Editing a minibinder against FliE

A phenylalanine near the start of one helix stands out on the target, the flagellar hook-basal body complex protein FliE from Desulfurobacteriaceae. Its ring belongs to a hydrophobic surface shared with another helix and bordered by lysines and glutamates. The starting design, a 64-residue minibinder, lays two helices across this surface.

Target sequence: MKVEFNSSFNLLPLSREKKQESSGFEELLTNFIASVNADQLKAREVEKALSRGEVKNLEEAVLTIEKADLSLRLLVELRNKALESYQEIMRMQV

Starting binder: MISPEEARESIERLERIMREVDEVVDRMFPFFPPDERELIQELVGALKEFFEPGIRKARRIAAR

The predicted pose of the binder on its target:
């Protein structure tokens, strides 16, 4: 499954710049999303190769697929926790 | 405006959520290469800092 995020970001984030307090979280999240998306696309190509019997190294293929699943699971967990925290803070303001 | 007791309940939930973040990251961290580990660490730190002002406000309400 392709993760539907904005794909306009560069693949080479310039982390040498000092982190800005107001944009740090959003930039870091965007970079992580891009990494997850790249993992998913690679896993999709590996899965196609497996179905065609075109894989040279089965162990490497399995690790690639497992890594993509793991990175997506971490992203989903972090996003869910951020949403929970945001909702709790907004509830306090009401 | 929430009551001091409601604020204490919210603080407890927020603290639990942050512990759950730490637990998720700890379980998954060893499976990532070092450069991605650094990104994940920075992301988690930024997440906690983003919500810290709200937690501090809740603590002030709870102390009343």
């Amino acid at each position: 499954m392709k993760v539907e995020f904005n794909s306009s970001f560069n693949l080479l984030p310039l982390s040498r710049e000092k982190k800005q307090e107001s944009s740090g979280f959003e930039e870091l999240l965007t970079n992580f999303i891009a990494s997850v998306n790249a993992d998913q696309l690679k896993a999709r190509e590996v899965e196609k190769a497996l179905s065609r019997g075109e894989v040279k190294n089965l162990e490497e293929a399995v690790l690639t697929i497992e890594k993509a699943d793991l990175s997506l699971r971490l992203l989903v967990e972090l996003r869910n926790k951020a949403l929970e925290s945001y909702q709790e803070i907004m509830r306090m303001q009401v | 405006m929430i009551s001091p007791e409601e604020a204490r309940e919210s603080i407890e939930r927020l603290e639990r959520i942050m512990r759950e973040v730490d637990e998720v990251v700890d379980r998954m961290f060893p499976f990532f290469p070092p450069d991605e580990r650094e990104l994940i660490q920075e992301l988690v730190g930024a997440l906690k800092e983003f919500f810290e002002p709200g937690i501090r406000k809740a603590r002030r309400i709870a102390a009343r």

Every structure and outcome here is computed, and none is measured in a laboratory. Each variant is compared with the parent sequence, the best design up to that point. Residues belong to the binder unless marked as the target's.

The first variant is M28->W/F32->E. M28 rests on target R73 and L74, and the loop residue F32 covers target K67, L70, S71 and L74. The pair is strongly disfavored by the calculation. W28 keeps the methionine's contacts and adds target L70, but E32 only grazes the surface. Trading a well-packed ring for a charge is the likelier cost.

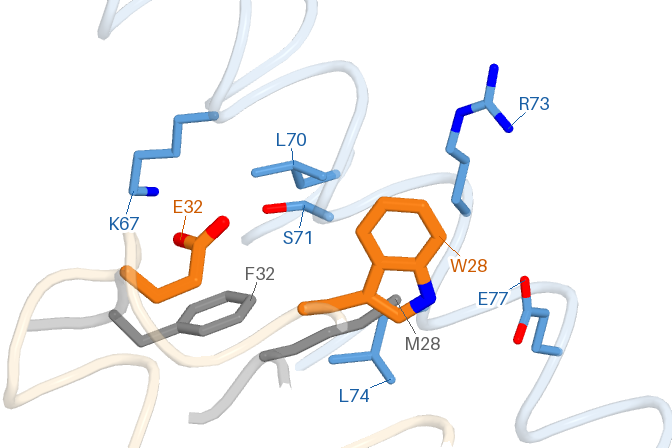
M28->W/F32->E, with old side chains gray, new ones orange and target residues, including K67, L70 and L74, blue. Here and below, any dashes link polar atoms that lie close in one sampled model; the text counts only contacts that most of the models share.

In I17->F/I40->F, rings replace the isoleucine against target K81 and E84 and the one against target L74. This variant ranks far lower. It cannot be placed reliably on the target, so crowding by either ring is only a guess.

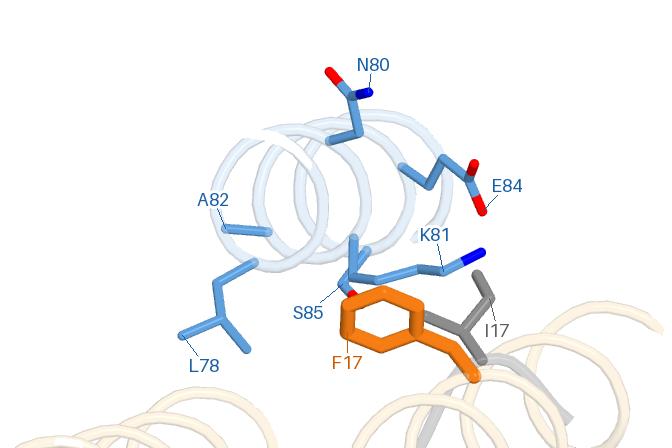
I17->F overlaid on the earlier design's pose, near target K81, E84 and S85.

Next comes V24->A/L39->F/E42->A, at residues touching target E77, F32 and L28, respectively. The result is a better predicted binder and becomes the parent sequence. F39 spans target L28, N31 and F32, while A24 keeps its contact and A42 mostly withdraws. Broader aromatic packing may explain the gain, though no edit is isolated.

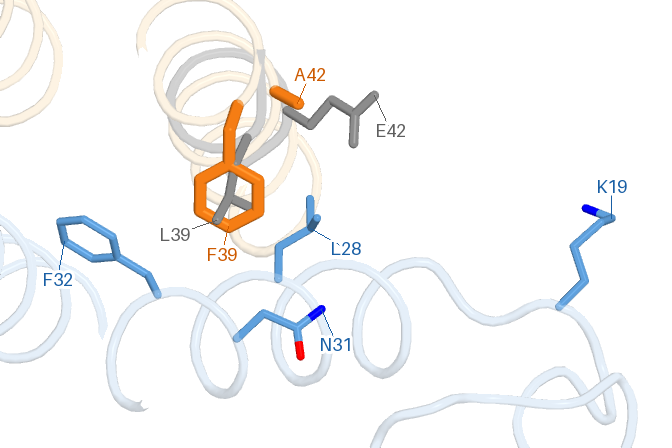
L39->F/E42->A beside target L28, N31 and F32.

F31->D/A46->Y/L47->I alters three nonpolar contacts: F31 with target L70, A46 with target F25, and L47 with target F25 and A82. It comes out far behind in the prediction, with no dependable binding arrangement. A charge facing leucine, or a large ring in an alanine's space, could be responsible.

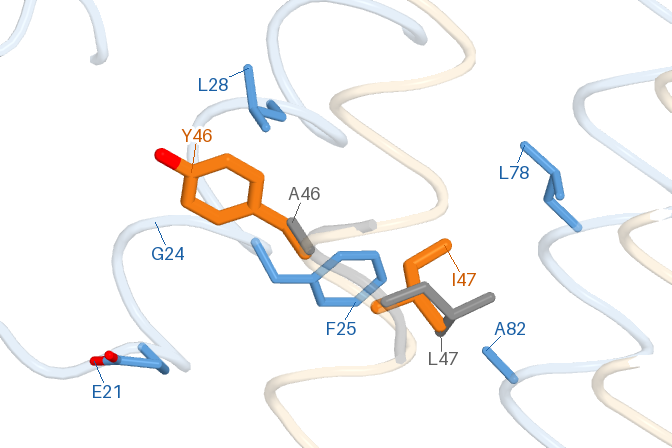
A46->Y/L47->I superimposed on the earlier design's pose, near target F25, L28 and A82.

In A24->N/E36->W/E49->K, the outgoing A24 touches target E77, E36 forms a salt bridge with target K67, and E49 has no lasting partner. Binding is predicted to be much weaker. N24 hydrogen-bonds to target E77 and W36 lies against target F32, K67 and S71, but the bridge and some packing elsewhere disappear. The new contacts apparently fail to repay those losses.

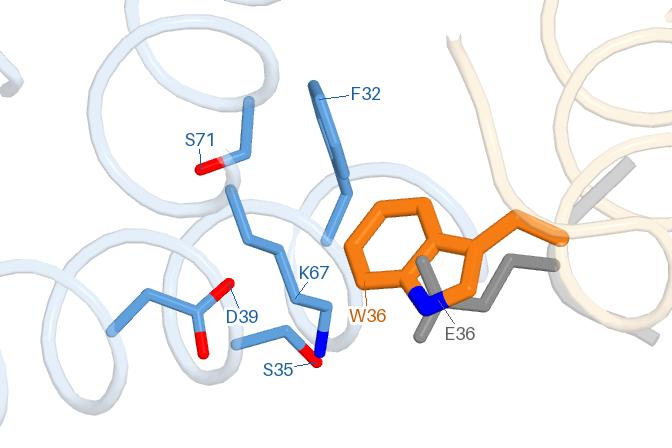
E36->W among target F32, K67 and S71.

I17->R/E36->Q changes the isoleucine on target K81 and E84 and the glutamate paired with target K67. The calculation disfavors it heavily. R17 adds a salt bridge to target E84, Q36 holds target K67 by a hydrogen bond alone, and S10 and R13 lose some packing. Neutralizing position 36 may be costly, as the previous variant also suggests.

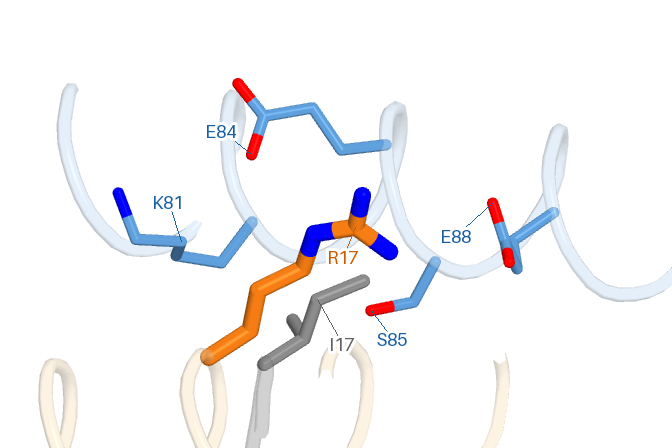
I17->R with target K81, E84, S85 and E88.

M28->K/F39->L edits the methionine now lying on target L70, R73 and L74, and the ring on target L28, N31 and F32. It ranks about level, and the parent sequence is kept. Both new residues retain those partners, and K28 and R27 gain salt bridges to target E77. Lysine's long carbon chain can plausibly stand in for methionine, while packing lost elsewhere may offset the bridges.

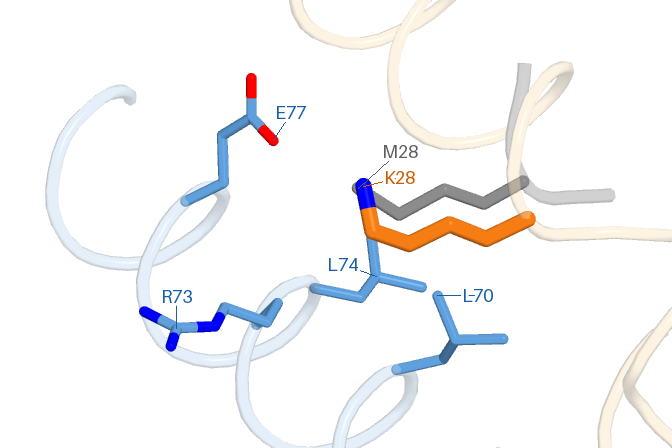
M28->K beside target L70, R73, L74 and E77.

S10->R/R13->D concerns two partners of target E88: S10 hydrogen-bonds to it and also touches target M92, while R13 forms a salt bridge. This is a much poorer predicted binder. R10 takes over the bridge but sits near the positive target R91, and D13 faces the negative target E88. Repulsion between like charges is a likely cause.

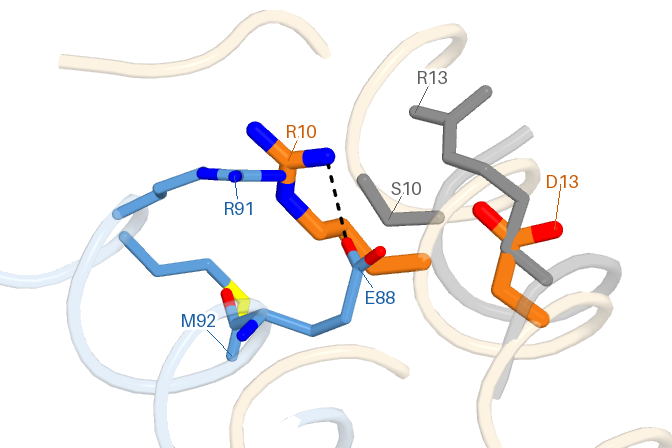
S10->R/R13->D facing target E88, R91 and M92.

With I40->Y/K57->I, the edits fall on a contact with target L74 and on a lysine that just brushes target Q93 and V94. The variant ranks far lower, and its position on the target is uncertain. Both variants with a ring at 40 fare badly, which suggests limited room there, although each carries a second edit.

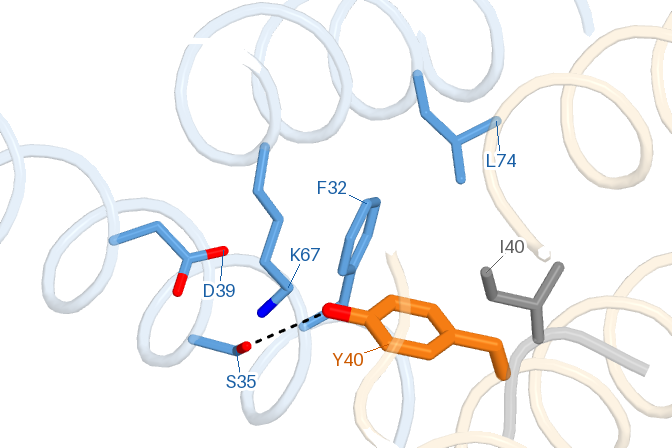
I40->Y near target F32, K67 and L74.

A46->S/F50->Y adds a hydroxyl to each of two residues on target F25, with F50 also reaching target S22. The calculation favors the pair, and both edits are carried forward. S46 and Y50 still lie against target F25, and no new hydrogen bond to the target appears. The contacts do not explain the gain.

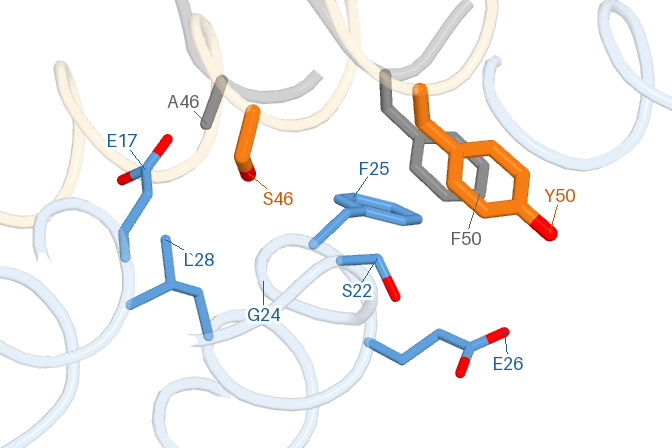
A46->S/F50->Y around target S22, F25 and L28.

In L14->K/V44->I, the original leucine meets target S85 and E88, and the valine skims target L78. The variant falls far behind in the prediction and yields no trustworthy complex. Lysine might seem suited to a nearby glutamate, but partly burying its charge could cost more than pairing returns.

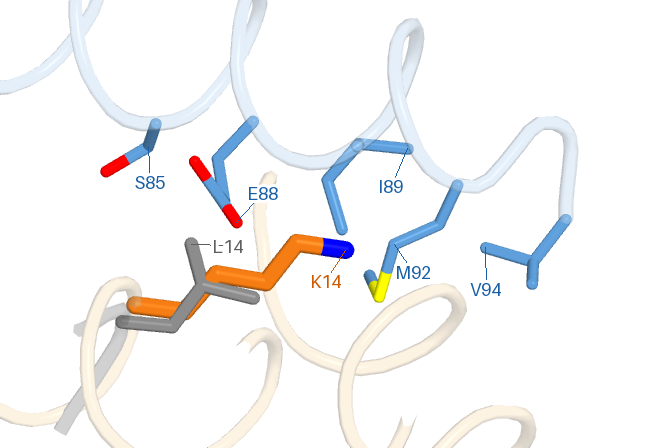
L14->K placed on the earlier design's pose, near target S85, E88 and I89.

I17->R/E36->Q is now applied to the updated parent sequence, where I17 still touches target K81 and E84, and E36 pairs with target K67. Again it is predicted to bind far more weakly. R17 bridges to target E84 and E88, Q36 makes only a hydrogen bond, and A24 and M28 lose packing. The missing charge at 36 remains a plausible cause.

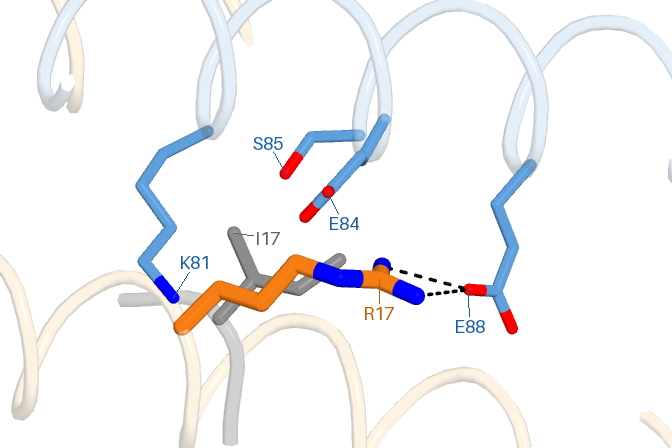
I17->R alongside target K81, E84, S85 and E88.

L14->F/I17->R/M28->V runs along the first helix. L14 contacts target S85 and E88, I17 target K81 and E84, and M28 target L70, R73 and L74. This variant comes out ahead in the prediction and becomes the parent sequence. R17 keeps the old packing, hydrogen-bonds to target S85 and bridges to target E88. F14 retains only target S85 and V28 only target L70, while F31 gains target L63 and E66. Arginine is thus acceptable at 17 in this setting, which points toward E36->Q in the earlier losses without proving it.

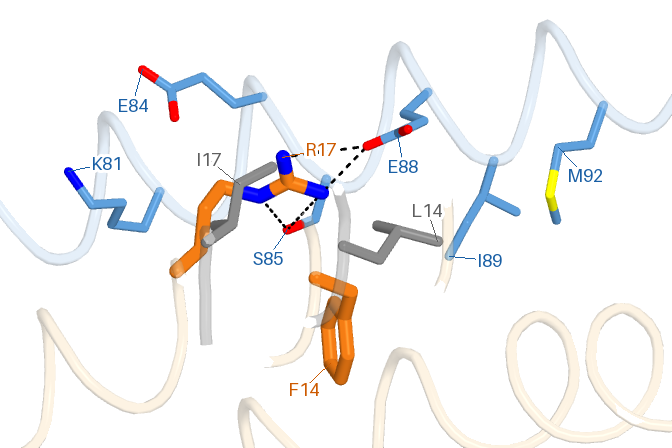
L14->F/I17->R against target K81, E84, S85 and E88.

F32->E/F39->V/I40->L replaces the ring on target K67 and S71, the ring on target L28, N31 and F32, and the isoleucine on target L74. It is sharply disfavored by the calculation. E32 gains a salt bridge to target K67, but E36 loses its own. V39 scarcely reaches target L28, although L40 touches target F32 and L74. Losing two aromatic contacts probably outweighs the additions.

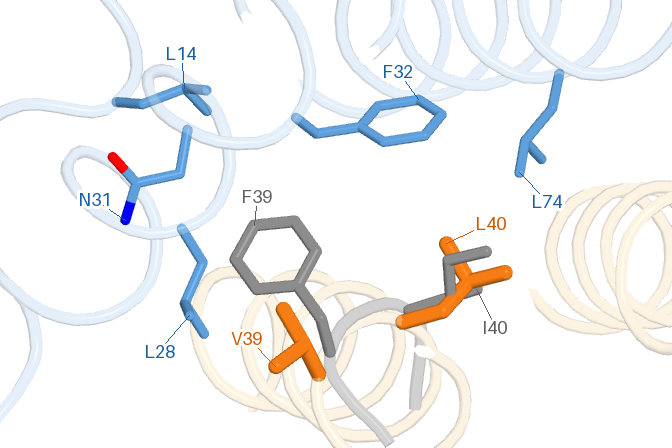
F39->V/I40->L with target L28, N31, F32 and L74.

F39->L/F51->I combines an edit of that same ring at 39 with one of F51, which sits on target A82, S85, Y86 and I89. The variant ranks lower. L39 keeps the ring's partners, whereas I51 loses target A82 and Y86. Since F39->L appeared earlier in a variant with no net change, position 51 is the likelier source.

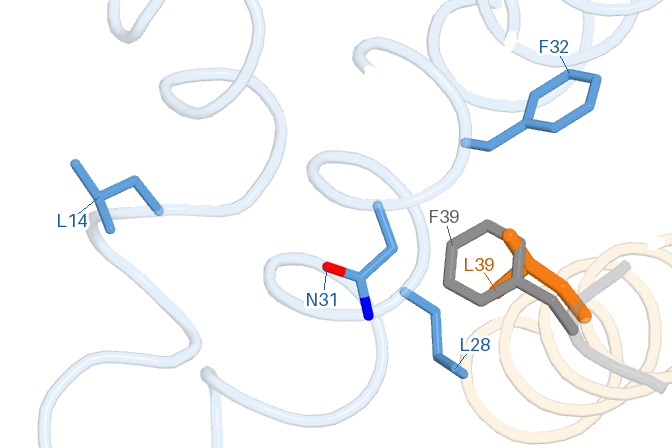
F39->L next to target L28, N31 and F32.

In F39->P/L43->A/E49->D, the ring at 39 changes along with L43, which nestles among target F25, L28, L29, F32 and L78, and E49, which has no regular contact. The result is a poorer predicted binder. P39 touches only target S35, and A43 only target F32. Lost hydrophobic packing is the probable reason, and proline may also disturb the helix.

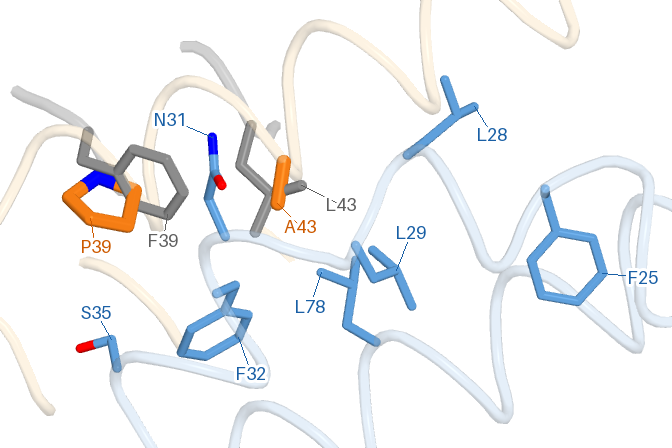
F39->P/L43->A amid target F25, L28, F32, S35 and L78.

E20->D/S46->V shortens the glutamate bridged to target K81 and enlarges the serine on target F25. Predicted binding is much weaker. D20 keeps the bridge and V46 adds target L28, so the contacts offer no clear explanation. Both aspartate and valine are relatively poor helix formers, which might contribute.

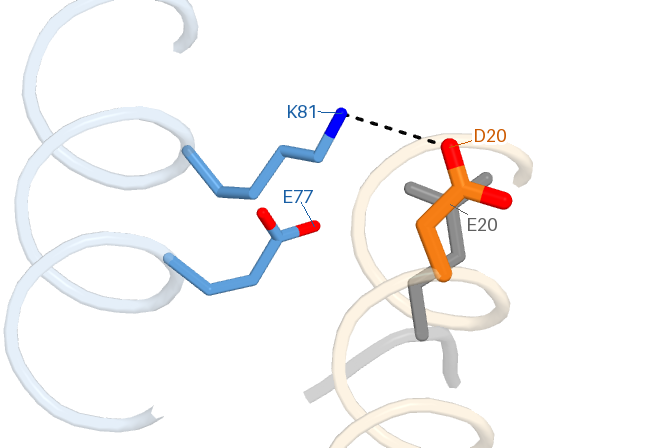
E20->D near target E77 and K81.

The best design overall is the one produced by L14->F/I17->R/M28->V, which also carries V24->A/L39->F/E42->A and A46->S/F50->Y. It ranks far higher than the starting binder, and its interface is predicted with confidence.

Final binder: MISPEEARESIERFERRMREVDEAVDRVFPFFPPDEREFIQALVGSLKEYFEPGIRKARRIAAR

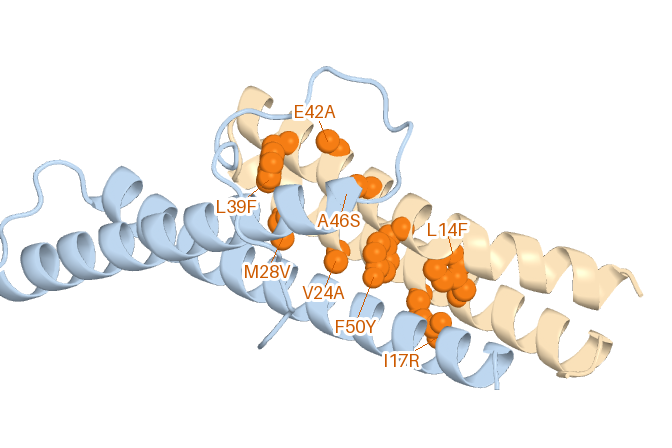
The whole final complex, with the target pale blue, the binder pale orange and side chains that differ from the start as orange spheres.

Against FliE, the predictions favor a hydrophobic second helix. F39, L43, L47 and Y50 cover the patch around target F25, L28 and F32, while I40 meets target L74 and the ring of F51 reaches from target A82 to I89. A small residue, alanine or serine, appears to suit position 46. Near the loop, aromatic side chains at 31 and 32 cover the stretch from target L63 to S71, whereas position 28 tolerates quite different residues.

Around this core, the predictions favor complementary charges: glutamates at 36 and 20 for target K67 and K81, and arginines at 13 and 17 for target E88, with R17 favored only in the company of F14, V28 and E36. They argue against acids at 13, 31 or 32, lysine at 14, rings at 40 or 46, smaller side chains at 43 or 51, and removing the charge at 36. Because every variant combines edits, each of these preferences is an inference.